Fitting a minibinder to a helical face of a Lon N-terminal domain

A helical surface that mixes oily side chains with charged ones poses a chemical problem: a partner must cover the nonpolar patches without stranding nearby charges away from water. The target here, a Lon N-terminal domain-containing protein from rosids, offered such a surface to a 94-residue minibinder. All structures and outcomes below were computed, and none was tested by experiment.

The target sequence: MFWCDPLPDGRFVLELESHRRCRIVKAWDQDGYRVAEVEWVTDLPPQSDQEKADLRELTTSAASFTRAWLERAKEAARHGDRRRLETLVIVESMIPTPQDPERFSFWLATLTDRRPSERLELLRLQDTGERIRRGLIYLRSVERGCRMQ

The starting binder: GIRVRVLYNMRTGEVTVYVYDDDRELVKVIVKDGRPILVEKDPGVEDLMVFVDGNEVLVYFDYDDLFIIVVAVVDPETGDIDVSLVVIDLRDYQ

Co-folded model of the target and the binder:
Amino acid sequence: MFWCDPLPDGRFVLELESHRRCRIVKAWDQDGYRVAEVEWVTDLPPQSDQEKADLRELTTSAASFTRAWLERAKEAARHGDRRRLETLVIVESMIPTPQDPERFSFWLATLTDRRPSERLELLRLQDTGERIRRGLIYLRSVERGCRMQ
Amino acid sequence: GIRVRVLYNMRTGEVTVYVYDDDRELVKVIVKDGRPILVEKDPGVEDLMVFVDGNEVLVYFDYDDLFIIVVAVVDPETGDIDVSLVVIDLRDYQ
């Protein structure tokens, strides 16, 4: 199963079970159904062993940072916002292994509370490391604005 | 550039994390018994945070336009040290 978005705005659909994205190339009506031709979108693989190692190092560090961030966010929510606390616990339970940088990067993107257009820009990227770095910068900005909150 | 040195004293259980910009020491952190016991930083370092989770030490901070993240993991059985350094130039994201 997969989800498709209209082409004009560049939206992507993430297939939850396989974490595959597709982009609608064209769509039409056929026999009472809405039909779409799609193109599968995947991140570009690292171009060298060094790039692969750098991505793994980035992802491992990002996972550690994000876990620490989540602990602080949960503590900040513990006494004032139970709905947010429950959401954070669920999101934390779904953190992917850093051995799968692409999957981790999409999970990290879902953690960012951005405008839909900004979040779509993260999903549109095919550079896994760039998606991770932007996610980290977002989490840092939230922490600085709230100072450990 | 940014460099990291990690020392693990197996006799005392102390883990020391240094972060440098070339020869300039930016951060020195000593961890013992799951908590930081010494934290020193260059005045230009902002928002320095230290977290310890078992044998993992996470140190991150801002320095100039750089967002720096260091993770050090030690193995108390072997003395092995695994270090990760991430440096993000925030000017690239203005």

At the start, the binder's strands lay across the target's helices. Binder F67, I69 and I88 covered target F65, L136 and I137, while binder E46, D47 and D62 paired with target R144. Each step mutated the working design, the best one so far. All mutations are in the binder.

In the first step, M49D was predicted to leave the design a better binder. The strand methionine had only grazed target R72 and E143. Aspartate formed salt bridges with target R72 and R147, which may have outweighed its closeness to the like-charged E143. D49 entered the working design.

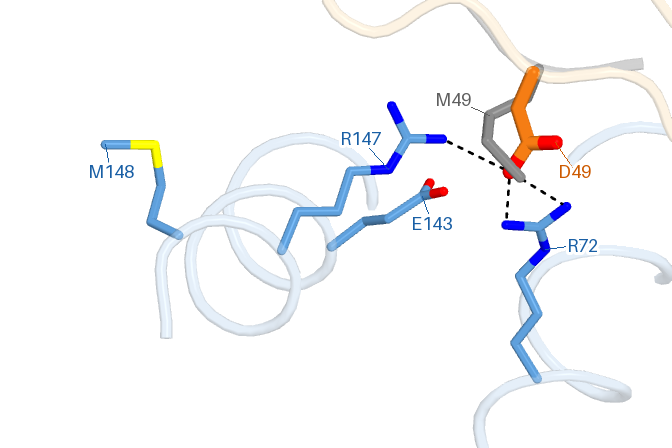
M49D near target R72, E143 and R147, with the old side chain gray, the new one orange and target residues blue. Only one of the repeated predictions is pictured each time, with dashes for its possible hydrogen bonds; the text follows the consensus of the predictions, so the two can differ.

The form carrying L48F and L58I was computed to perform worse than the working design. Loop residue 48 lost its faint touch on target R147. At strand position 58, isoleucine kept target S64 but no longer reached F65, perhaps because it branches closer to the backbone. Both mutations were dropped.

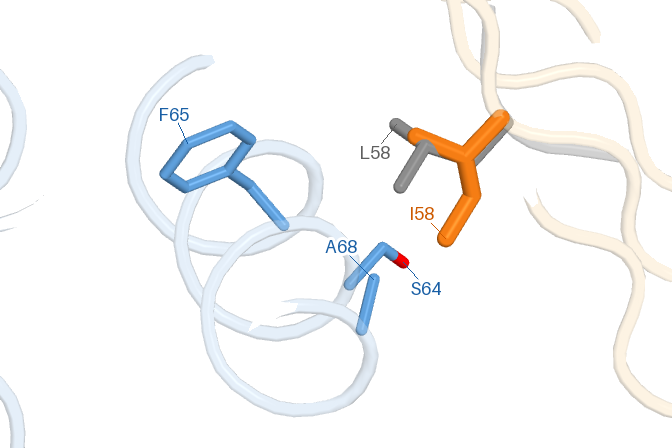
L58I beside target S64, F65 and A68.

Together, D47E, F67L, I69L and Y93P conferred greatly diminished predicted binding and were discarded. No reliable pose emerged, so the cause stayed unresolved. Binder F67 and I69 had covered target F65, and proline could not replace the tyrosine's hydrogen bonds to target E130 and R133.

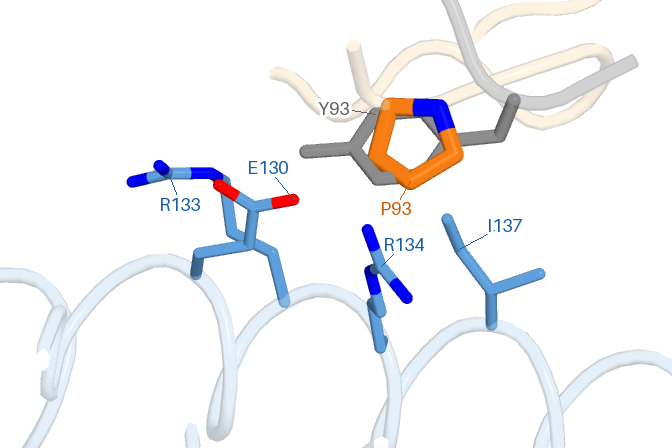
Y93P with target E130, R133, R134 and I137.

What F51K did, basically, was leave predicted binding as it was. Lysine kept the contact with target A68 and lost the one with E71, suggesting that this strand position did not need a ring. The working design retained F51.

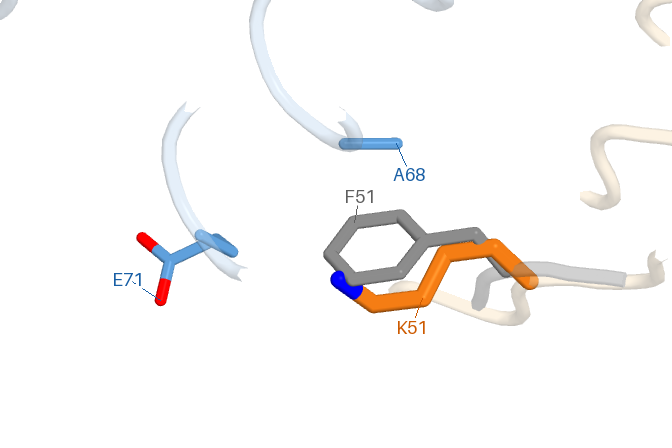
F51K beside target A68 and E71.

After D62E, F67W, I69L and L85M, the binder was predicted to bind more loosely, and the set was dropped. Tryptophan and leucine still covered target F65. However, the longer acid at 62 kept only target R140 and lost R144, and residue 85 lost its backbone hydrogen bond to target E57.

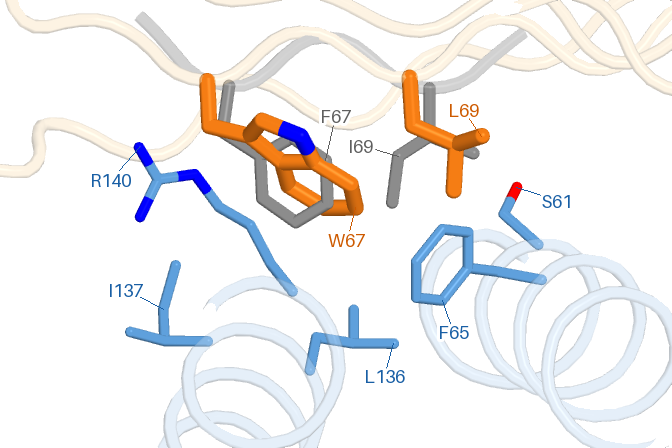
F67W and I69L near target S61, F65, L136 and R140.

L48F, L58V, F67V and S84H were predicted to make a much poorer binder and were rejected. Histidine gained a hydrogen bond to target E57, but neither valine reached target F65, and V67 also lost target L136. Uncovering this nonpolar patch was a plausible cost.

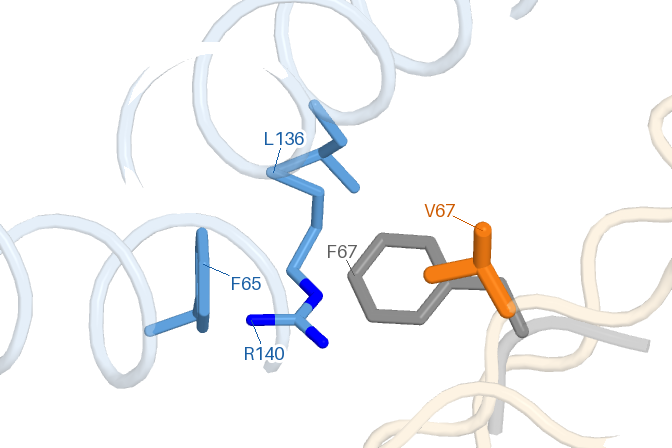
F67V with target F65, L136 and R140.

The variant with D49K, F51N, F67W and I88L performed worse than the working design in the prediction. Lysine gave up the salt bridges to target R72 and R147, and L88 lost target L136 and I137. Tryptophan added a contact with target I137, but the combination was not kept.

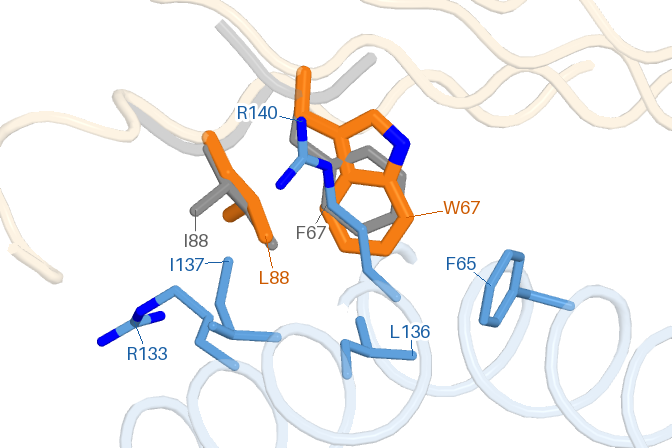
F67W and I88L near target F65, R133, L136 and I137.

D49E, E56K, D62V and V86M conferred far weaker predicted binding and were abandoned. The complex could not be modelled with confidence. The set removed acids that had paired with target R67, R140 and R144, and lengthened a side chain nestled against target L58 and S61; either could have hurt.

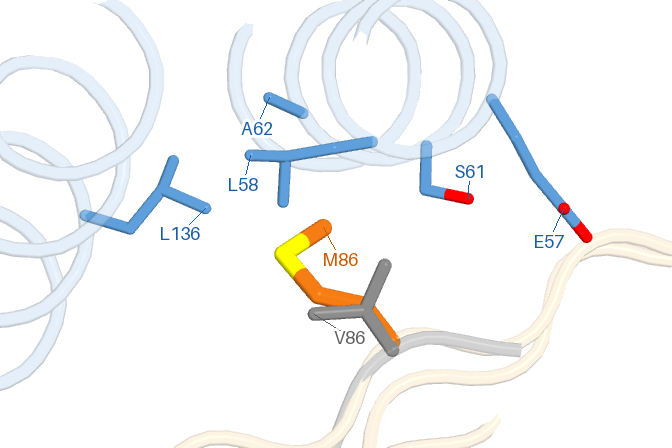
V86M near target E57, L58 and S61.

E56Q with L58N sharply reduced predicted binding, so neither was kept. Glutamine lost the salt bridge to target R67 and the hydrogen bond to target S64. Asparagine bonded to S64 instead, but both it and binder I69 were now off target F65. A polar contact seemed poor compensation for these losses.

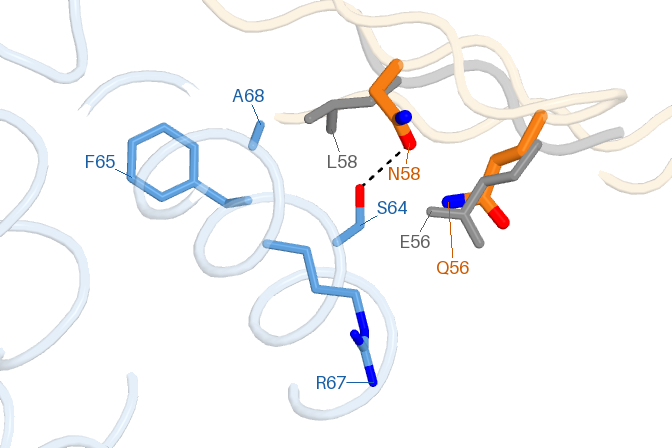
L58N and E56Q beside target S64, F65 and R67.

After V71E and L90N, the binder was expected to bind far more loosely, with no dependable pose. Valine had rested on target S61 and S64, and the loop leucine on target I137. Both replacements put polar groups where hydrocarbon had been, though their effects could not be separated. The working design stood.

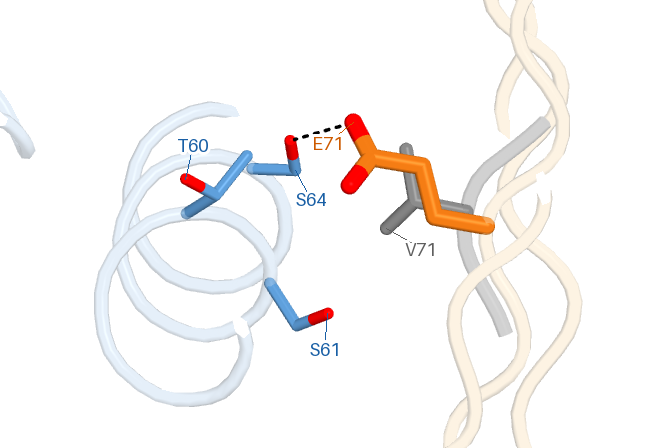
V71E near target T60, S61 and S64.

E56S, F67D, L85E and Y93D were predicted to leave a far poorer binder and were discarded. No trustworthy pose was found. Aspartates replaced two rings that had covered nonpolar target surface, and E85 could have met repulsion from target E57.

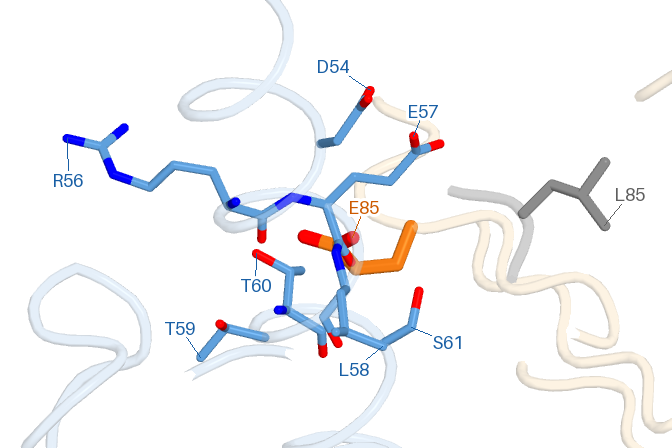
L85E near target D54, E57 and S61, with the variant laid onto the earlier design's pose.

The F67I and L90M form was computed to perform far worse than the working design and was dropped. Without a credible pose, new contacts were unknown. Both replacements were hydrophobic, so shape probably mattered too where binder F67 had met target F65 and L136, or binder L90 had met target I137.

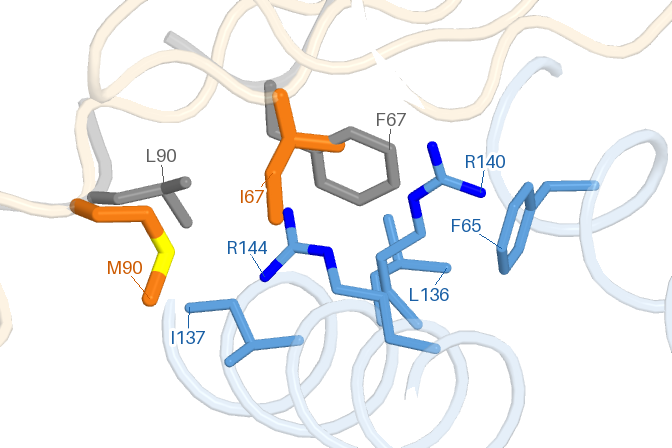
F67I and L90M with target F65, L136, I137 and R140.

D47W with S84H conferred essentially no change in predicted binding and was not adopted. Tryptophan lay against target R144 and R147 in place of the aspartate's salt bridges, while histidine hydrogen-bonded to target E57 and touched T60. Gains and losses may have cancelled.

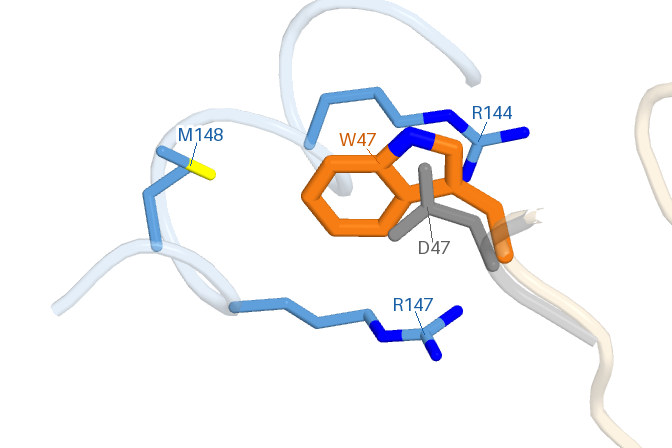
D47W beside target R144, R147 and M148.

L48Q and L90D cut predicted binding severely, left no convincing pose and were rejected. Binder L48 had hardly met the target, whereas L90 had rested on target I137. A charge against that hydrocarbon side chain was the likelier culprit.

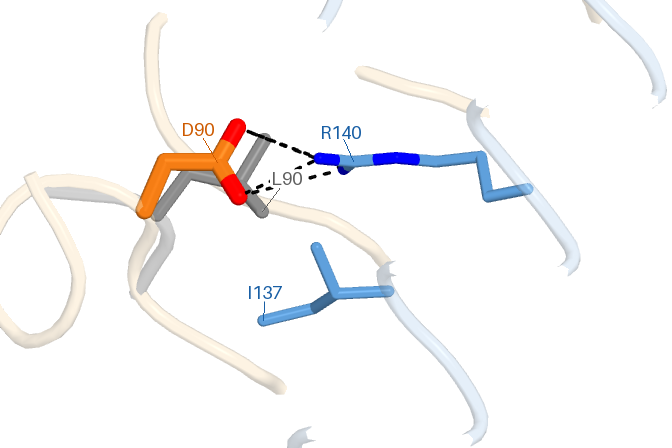
L90D beside target I137 and R140.

After L7E, Y60H, V71R and L85P, the binder was predicted to bind tighter. Histidine stayed on target F65 and hydrogen-bonded to target R72, where tyrosine had bonded to E143. Arginine, with its long stem and polar tip, lay along target T60 and S64 and hydrogen-bonded to S64. Proline, which has no backbone NH, lost the bond to target E57, but binder S84 gained a backbone hydrogen bond with target S61. Residue 7 had no lasting target contact. All four joined the working design, with no way to divide the credit.

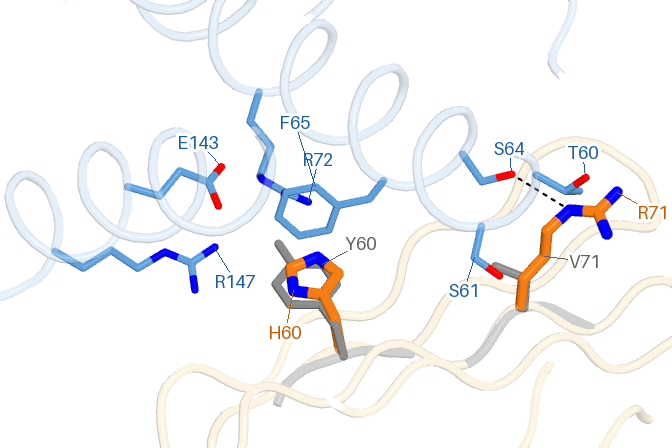
Y60H and V71R near target T60, S64, F65, R72 and E143.

D49Y was predicted to leave binding about unchanged. By now the aspartate bridged only to target R147 and still sat near target E143. Tyrosine gave up both the attraction and the repulsion and leaned on target R72, apparently an even trade. D49 stayed.

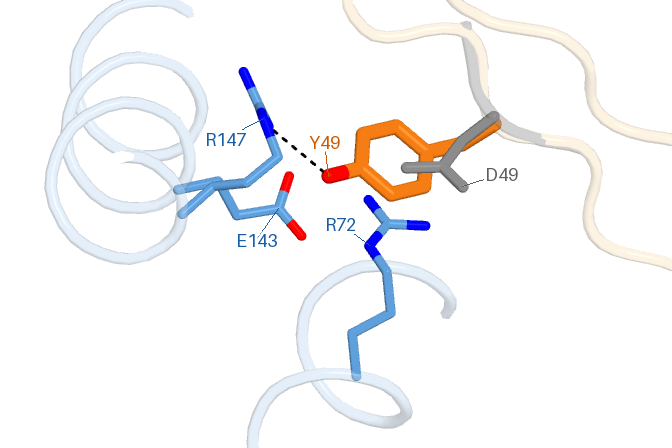
D49Y with target R72, E143 and R147.

The D64N and L66K form was computed to perform better than the working design and replaced it. Neither the loop position 64 nor the strand position 66 held a steady target contact before or after, so the contacts did not explain the gain.

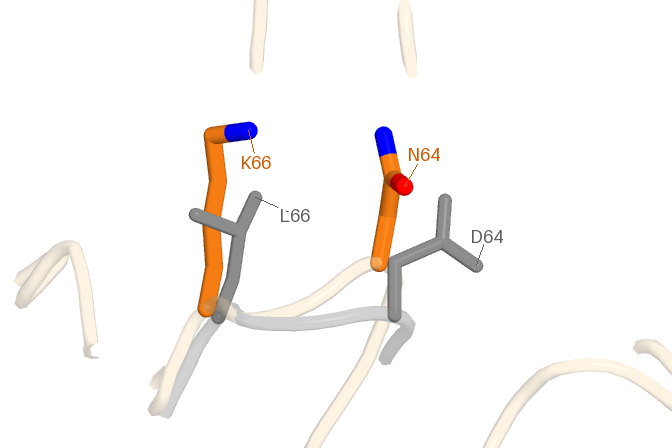
D64N and L66K, with no target residue close enough to draw.

H60F with L90W conferred diminished predicted binding and was not kept. The new rings still met target F65 and I137, respectively, and both reached target R140, but the histidine's hydrogen bond to target R72 vanished. That loss or the added bulk may have been responsible.

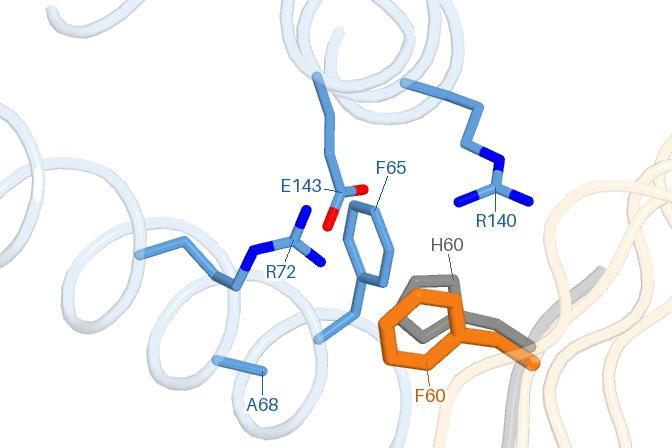
H60F near target F65, R72, R140 and E143.

The best design overall carried L7E, M49D, Y60H, D64N, L66K, V71R and L85P. It had a confidently modelled interface and was predicted to bind far better than the start.

Its sequence: GIRVRVEYNMRTGEVTVYVYDDDRELVKVIVKDGRPILVEKDPGVEDLDVFVDGNEVLVHFDYNDKFIIVRAVVDPETGDIDVSPVVIDLRDYQ

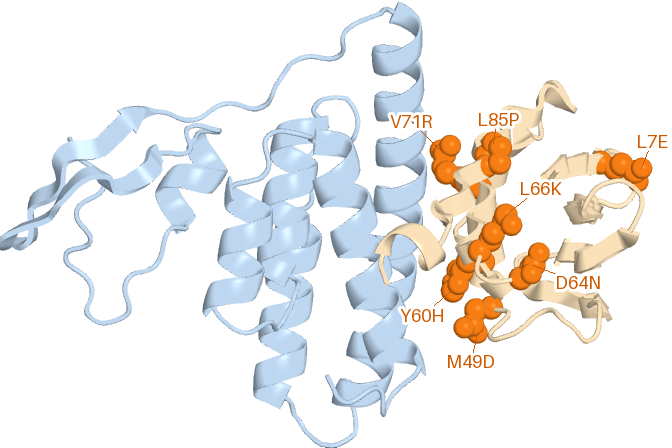
The final complex, with the target pale blue, the binder pale orange and side chains that differ from the start as orange spheres.

For this target, the predictions favored a closely fitted nonpolar center: binder L58, F67 and I69 over target F65, binder V86 on target L58, and binder I88, L90 and Y93 around target I137. Every variant that altered binder F67 or L90 fared worse, although always alongside other mutations.

Around that center, they favored acids at binder positions 46 and 62 facing target R144, and at 56 near target S64. Histidine at 60 and arginine at 71, which combined packing with hydrogen bonding, belonged to an improving set. Position 49 accepted aspartate or tyrosine, 51 tolerated lysine, and 47 tolerated tryptophan alongside S84H. The changes to avoid, by these predictions, were uncovering target F65, placing polar or bulky groups at binder position 90, and stripping away the acids at 56 and 62.